# Editing a minibinder against a NifU N-terminal domain protein

The surface this binder covers is a patch of hydrophobic side chains on the target's helices, bordered by strands and loops that carry polar and charged groups. It belongs to the NIF system FeS cluster assembly NifU N-terminal domain-containing protein of a Gammaproteobacteria bacterium.

Target sequence: MEKLLRQYFNDDRFVYIASDHADLQYHTGMANESNGDFFQLYLRLKKDRIVDAKYNVSGCPFMIAIASLYVETIQDKTLLQAAEIQDFNIEKTLELPINKKDRLFLLEDALKNCIKHINRG

Starting 69-residue minibinder: RRRPRYLERVEARFLRRLARAGGDFERAKAGKRELVEELARETGKPEEDIRQALDWIIDRAREEIAAAQ

Predicted structure:
């Protein structure tokens, strides 16, 4: 039920912390709403595979659970696989309330921005 | 524990109350409504978000203490 939401909300393995991670080369992408809420993704790649994914979030606890599950899921995936967020069934896995499903569109935007930065480098 | 910045404040505030209550979760939870209001003002986050975060932090803390025993 809510156990997976709570589990991923409390899962801190993939939170980006500048003092710990500043020496590594992450590609970053961010998307925010007018109210200041945001997803920010940090991806480190070797060739076409994501060898490390981190996040930062400001927003409701559901956004944190979403980001935590997503970055866990895309470890060791290709960038093409990670781009198909709907294939991971995050809303079904977390049993997201209907009014929180739109948070996934904001996450997609953050990923698109991260991909833009990857493609420029 | 690594959390987004406002959640570190929420967690630290609850853990301080738990310590003052001698580990008694029911005593530490007393006045939770006022705590939620204070934290929402301090962080600029909606009370609903603070309440949900606090509930999940409390549940995790209870589970961690139970598992350590």

All structures and binding effects here are computed, and only experiments could confirm them.

In the starting model, the binder's fourth helix lies across target Phe9, Pro61 and Phe62, while its N-terminal loop and first helix reach target Asp12, Ile17 and Ile64. Each trial edits the working design, meaning the best design so far, and is judged against it.

## Trial 1: p.Trp56Lys

The edit p.Trp56Lys leaves predicted binding about the same. In the fourth helix, binder Trp56 rests against target Leu5, Arg6, Phe9, Pro61 and Phe62, whereas lysine finds no lasting partner. The binder also adopts a different pose, so this does not show that lysine can do the aromatic ring's job. The edit is not kept.

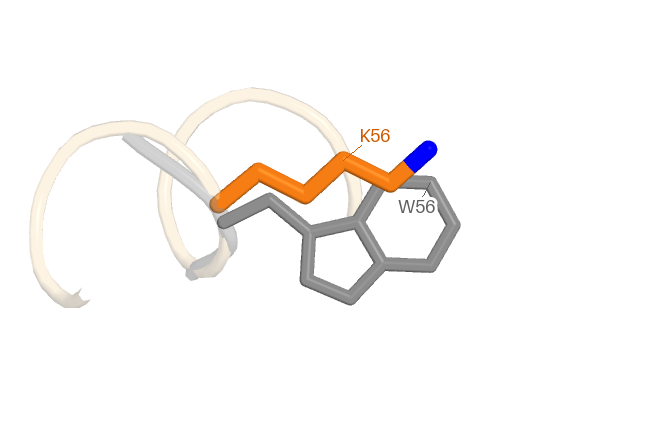
Close-up of p.Trp56Lys with the old binder laid onto the new pose, the old side chain gray and the new one orange; target residues, blue in other close-ups, are too distant to draw. Dashes in these pictures mark polar contacts in a single prediction; a bond that most other predictions lack is treated as absent in the text.

## Trial 2: p.Lys45Thr

With p.Lys45Thr, the modelled interaction is essentially unchanged. From a binder loop, Lys45 forms a salt bridge with target Asp37 and a hydrogen bond with target Ser58. The shorter, uncharged threonine holds neither. These polar links may contribute little overall, perhaps because water competes for them. Lys45 stays.

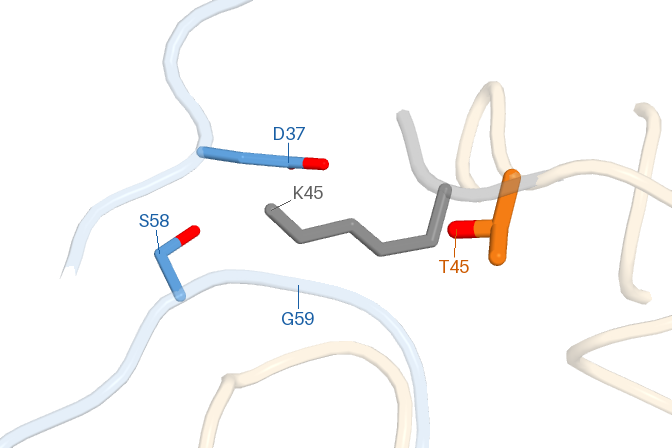
The p.Lys45Thr edit beside target Asp37, Ser58 and Gly59.

## Trial 3: p.Arg1Asn

Predicted binding holds steady after p.Arg1Asn. The binder's first residue only grazes target Asn10 and Asp12 as arginine, and target Val15, Tyr16 and Asn56 as asparagine. Such a loosely engaged terminus probably has little to lose. The working design remains the starting sequence.

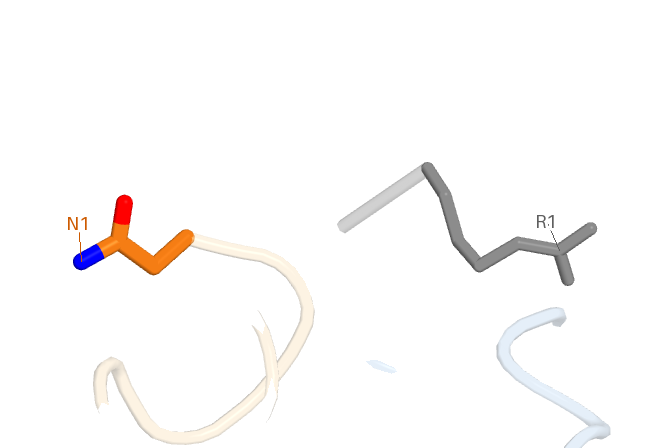
Close-up of p.Arg1Asn, with the old binder laid onto the new pose and no target residue near enough to draw.

## Trial 4: p.Leu7Pro

The edit p.Leu7Pro is predicted to impair binding severely. Leu7, in the binder's first helix, makes hydrophobic contact with target Phe9 and Ile64, but the proline variant cannot be placed reliably on the target. Proline lacks a backbone amide hydrogen and restricts backbone geometry, so it may distort the helix as well as remove leucine's contacts. Leu7 is retained.

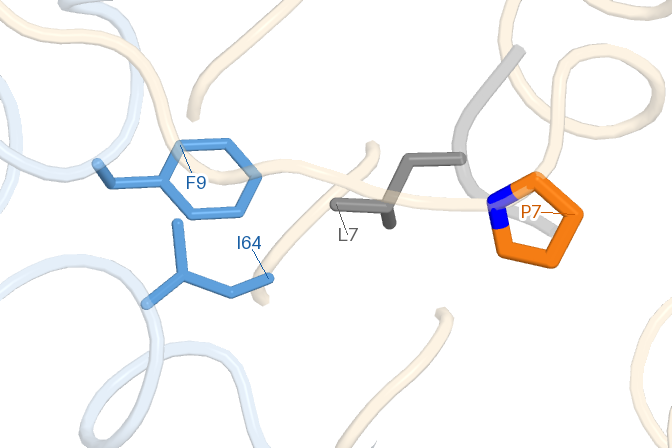
The p.Leu7Pro variant laid onto the earlier pose, with target Phe9 and Ile64.

## Trial 5: p.Ile57Pro and p.Arg60Glu

Together, p.Ile57Pro and p.Arg60Glu make the modelled interaction much weaker. Binder Ile57 and Arg60 lie against target Phe9 and Asn10 respectively, and the variant has no dependable binding arrangement. A proline within the fourth helix is a plausible cause, but its effect cannot be separated from the charge reversal. Both edits are dropped.

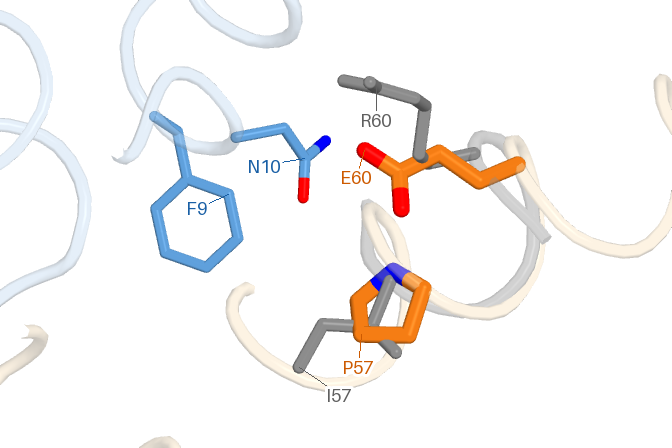
The p.Ile57Pro and p.Arg60Glu variant laid onto the earlier pose, with target Phe9 and Asn10.

## Trial 6: p.Ala53Phe

The modelled interaction gets weaker with p.Ala53Phe. Binder Ala53, in the fourth helix, sits against target Phe9, and with phenylalanine there the binder's placement becomes uncertain. A ring might suit this hydrophobic neighbourhood chemically, but the space occupied by a methyl group is probably too tight for it. Alanine stays.

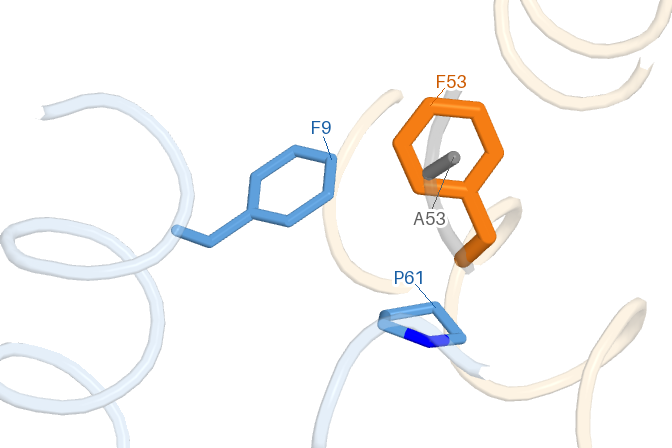
The p.Ala53Phe edit with target Phe9 and Pro61.

## Trial 7: p.Arg1Tyr and p.Asp59Glu

Combining p.Arg1Tyr and p.Asp59Glu makes no appreciable difference to predicted binding. Binder Tyr1 has no persistent contact where arginine had only glancing ones. In the fourth helix, Glu59 still touches target Arg6 but lacks the salt bridge that aspartate made. Binder Arg2 gains a salt bridge with target Asp12, so gains and losses may cancel. Neither edit is carried forward.

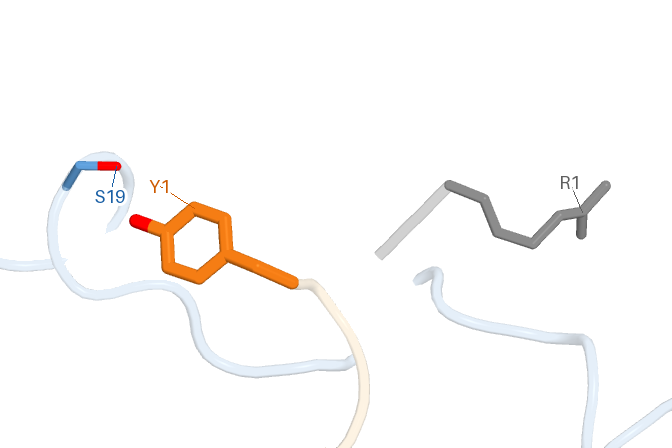
The p.Arg1Tyr edit near target Ser19, with the old binder laid onto the new pose.

## Trial 8: p.Arg60Ile

The edit p.Arg60Ile is predicted to improve binding. In the binder's fourth helix, Arg60 contacts target Asn10, while isoleucine touches both that residue and target Phe9. A branched hydrocarbon beside the aromatic ring plausibly extends the hydrophobic interface.

Elsewhere, binder Arg1 gains a hydrogen bond to target Asn10, and binder Asp59 loses its salt bridge with target Arg6. Ile60 joins the working design.

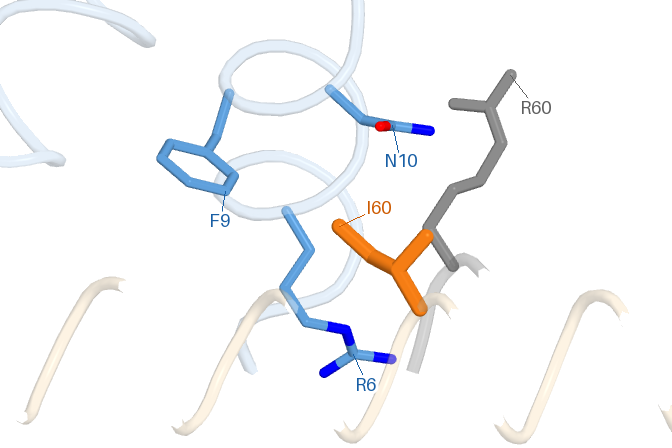
The p.Arg60Ile edit with target Arg6, Phe9 and Asn10.

## Trial 9: p.Trp56Phe

With p.Trp56Phe, the modelled interaction gets far weaker. In the working design, binder Trp56 now hydrogen-bonds to target Glu2. Phenylalanine preserves the contacts with target Leu5, Phe9, Pro61 and Phe62 and adds Met1, but loses Glu2 and Arg6.

The smaller ring has no hydrogen-bond donor, which may matter in this pose. Lysine was tolerated here, but in an earlier design and with a different pose. The edit is set aside.

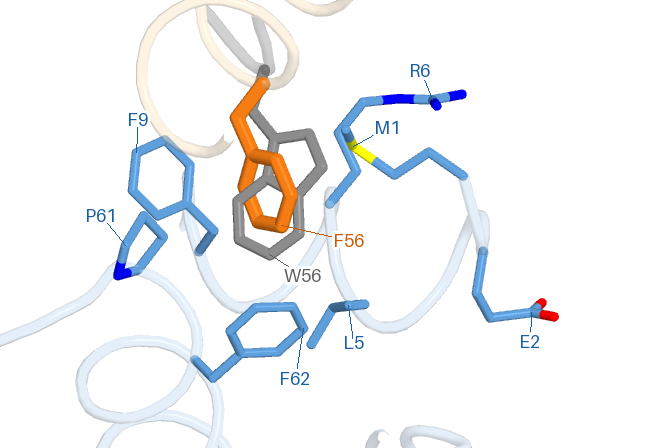
The p.Trp56Phe edit among target Met1, Glu2, Leu5, Arg6, Phe9, Pro61 and Phe62.

## Trial 10: p.Arg33Glu and p.Trp56Phe

Pairing p.Arg33Glu with p.Trp56Phe is predicted to impair binding greatly. Position 33, in the binder's third helix, makes no sustained target contact with either charge. Binder Phe56 again lacks the hydrogen bond to target Glu2 and here also loses target Phe62. The result resembles p.Trp56Phe alone, suggesting that the charge reversal offers no compensation. Neither edit is kept.

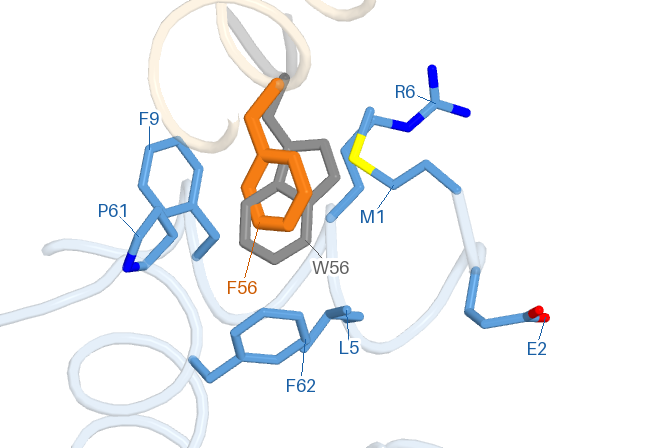
The p.Trp56Phe edit in this pair, with target Met1, Glu2, Leu5, Arg6, Phe9, Pro61 and Phe62.

## Trial 11: p.Gln52Leu and p.Trp56Phe

The modelled interaction weakens when p.Gln52Leu accompanies p.Trp56Phe. In the fourth helix, binder Leu52 lies against target Pro61 and Phe62, as glutamine did. Binder Phe56 touches target Glu2 and Arg6 this time, though it loses the hydrogen bond and target Phe62.

The penalty is smaller than for p.Trp56Phe alone, possibly because leucine suits its nonpolar neighbours. Salt bridges also return between binder Lys45 and target Asp37, and between binder Asp59 and target Arg6. The working design stays as it is.

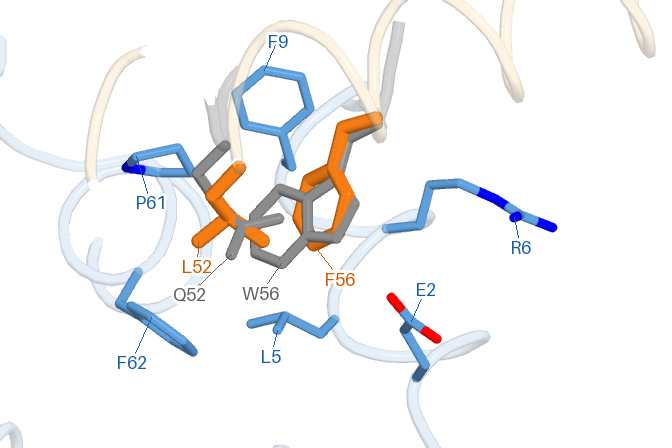
The p.Gln52Leu and p.Trp56Phe edits with target Glu2, Leu5, Arg6, Phe9, Pro61 and Phe62.

## Trial 12: p.Tyr6Arg

The edit p.Tyr6Arg is expected to impair binding. Tyr6, in the binder's first helix, hydrogen-bonds to the backbone of target Gly59, whereas arginine merely brushes target Val57 and Ser58. Arginine can donate hydrogen bonds too, but tyrosine's rigid ring probably positions its polar group better. Tyr6 remains.

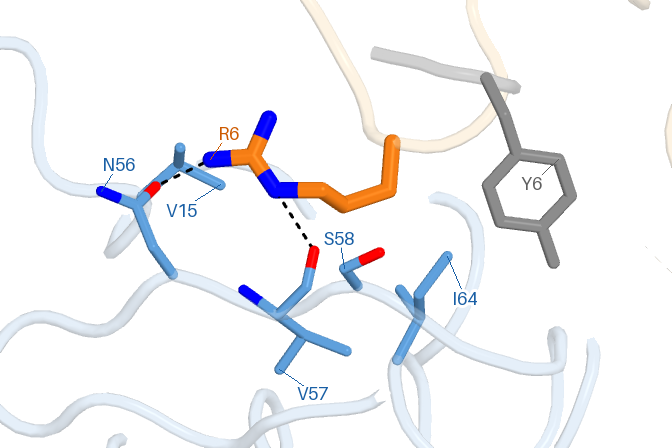
The p.Tyr6Arg edit with target Val15, Asn56, Val57, Ser58 and Ile64, the old binder laid onto the new pose.

## Trial 13: p.Arg1Ala and p.Arg2Gln

Making p.Arg1Ala and p.Arg2Gln together gives a weaker modelled interaction. Binder Arg1 hydrogen-bonds to target Asn10, while binder Arg2 makes a backbone hydrogen bond with target Asp12 and rests on target Ile17. Their replacements only skim the surface.

The pair also removes positive charge near an acidic residue. Earlier changes at binder position 1 were tolerated, but they preceded its hydrogen bond to target Asn10, so neither edit can be singled out. Both arginines stay.

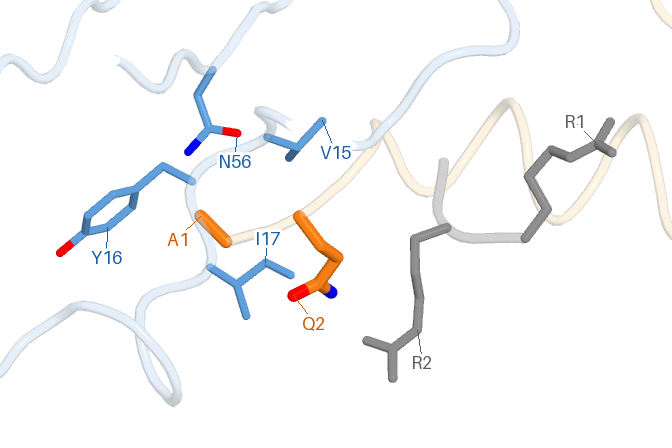
The p.Arg1Ala and p.Arg2Gln edits with target Val15, Tyr16, Ile17 and Asn56, the old binder laid onto the new pose.

## Trial 14: p.Lys45Leu and p.Trp56Phe

With p.Lys45Leu and p.Trp56Phe, the modelled interaction gets stronger. Binder Leu45 trades lysine's hydrogen bond to target Ser58 for close contact with target Gly36 and Ser58. Binder Phe56 has the same partners as in trial 9. Meanwhile, binder Pro4 gains contact with target Val15, and binder Tyr6 with target Ser58 and Ile64.

Because p.Trp56Phe alone was strongly unfavorable in the same working design, Leu45 accounts for the difference, perhaps by letting the binder settle closer to the target's strands. Threonine, smaller and more polar, found no such contacts earlier. Leu45 is never tested with Trp56, so phenylalanine is not shown to be the better ring. Both edits are carried forward.

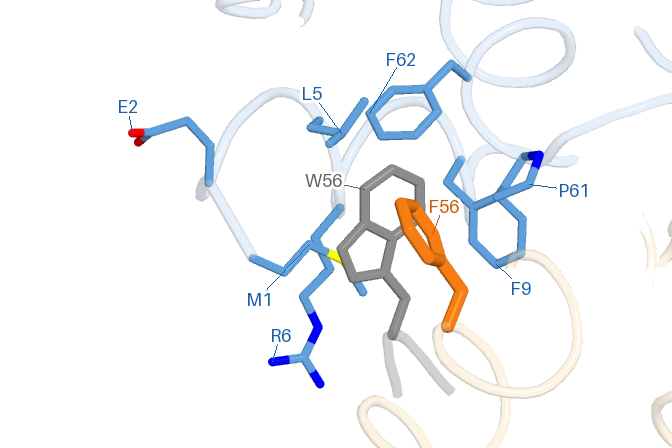
The p.Trp56Phe edit from this trial, with target Met1, Glu2, Leu5, Arg6, Phe9, Pro61 and Phe62.

## Trial 15: p.Lys29Glu

The charge reversal p.Lys29Glu is predicted to improve binding. Position 29 lies in the binder's second helix, where neither side chain keeps hold of the target, so the contacts do not explain the gain. An effect on the binder's own charge balance is one possibility. Glu29 enters the working design.

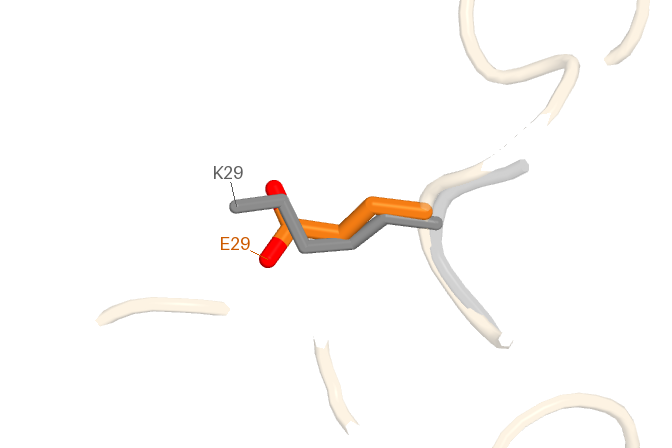
Close-up of p.Lys29Glu, with no target residue near enough to draw.

## Trial 16: p.Asp49Glu

The modelled interaction becomes much weaker after p.Asp49Glu. In the fourth helix, binder Asp49 fits against target Gly59 and Cys60, close to the like charge of target Asp37. The glutamate variant yields no trustworthy placement. Its extra methylene may crowd the target loop or bring the negative charges closer. Asp49 is retained.

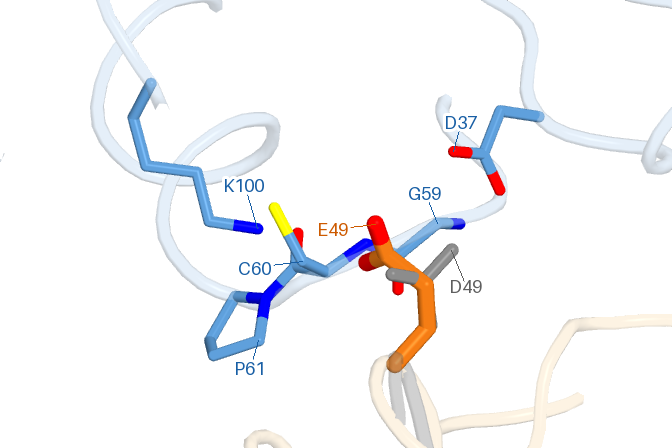
The p.Asp49Glu variant laid onto the earlier pose, with target Asp37, Gly59, Cys60, Pro61 and Lys100.

## The resulting design

The best design overall comes from trial 15 and carries p.Lys29Glu, p.Lys45Leu, p.Trp56Phe and p.Arg60Ile. It is predicted to bind far better than the start, and its interface is modelled with confidence.

Final sequence: RRRPRYLERVEARFLRRLARAGGDFERAEAGKRELVEELARETGLPEEDIRQALDFIIDIAREEIAAAQ

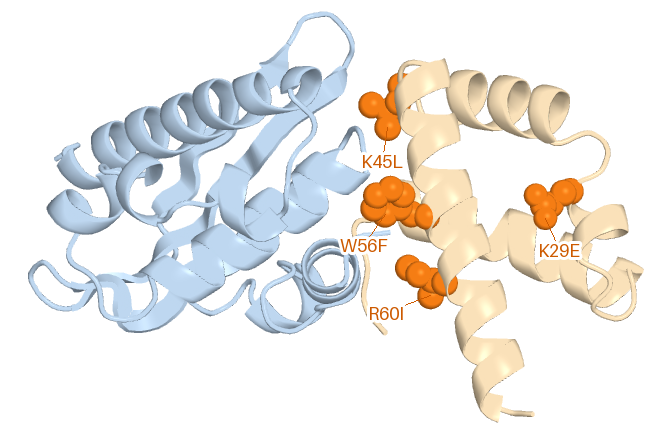
The whole final complex, with the target pale blue, the binder pale orange and the side chains that differ from the start as orange spheres.

## What this target wants from a binder

The predictions favor hydrophobic cover for target Phe9, supplied by binder Leu7, Phe56, Ile57 and Ile60. The ring at binder position 56 also reaches target Leu5, Pro61 and Phe62, although phenylalanine fares well there only alongside Leu45, which lies on target Gly36 and Ser58.

Around that centre, the models favor binder Tyr6 against the backbone of target Gly59, and keeping the N-terminal arginine pair near target Asp12. Binder Glu63 forms a salt bridge with target Arg6, though no trial tests it. Glutamate is preferred to lysine at binder position 29 for reasons the contacts do not reveal.

The predictions argue against a bulky ring at binder position 53, a longer acid at 49, and proline at helical position 7 and probably 57. They also favor testing edits in combination, since a side chain that is costly alone can be part of a better design.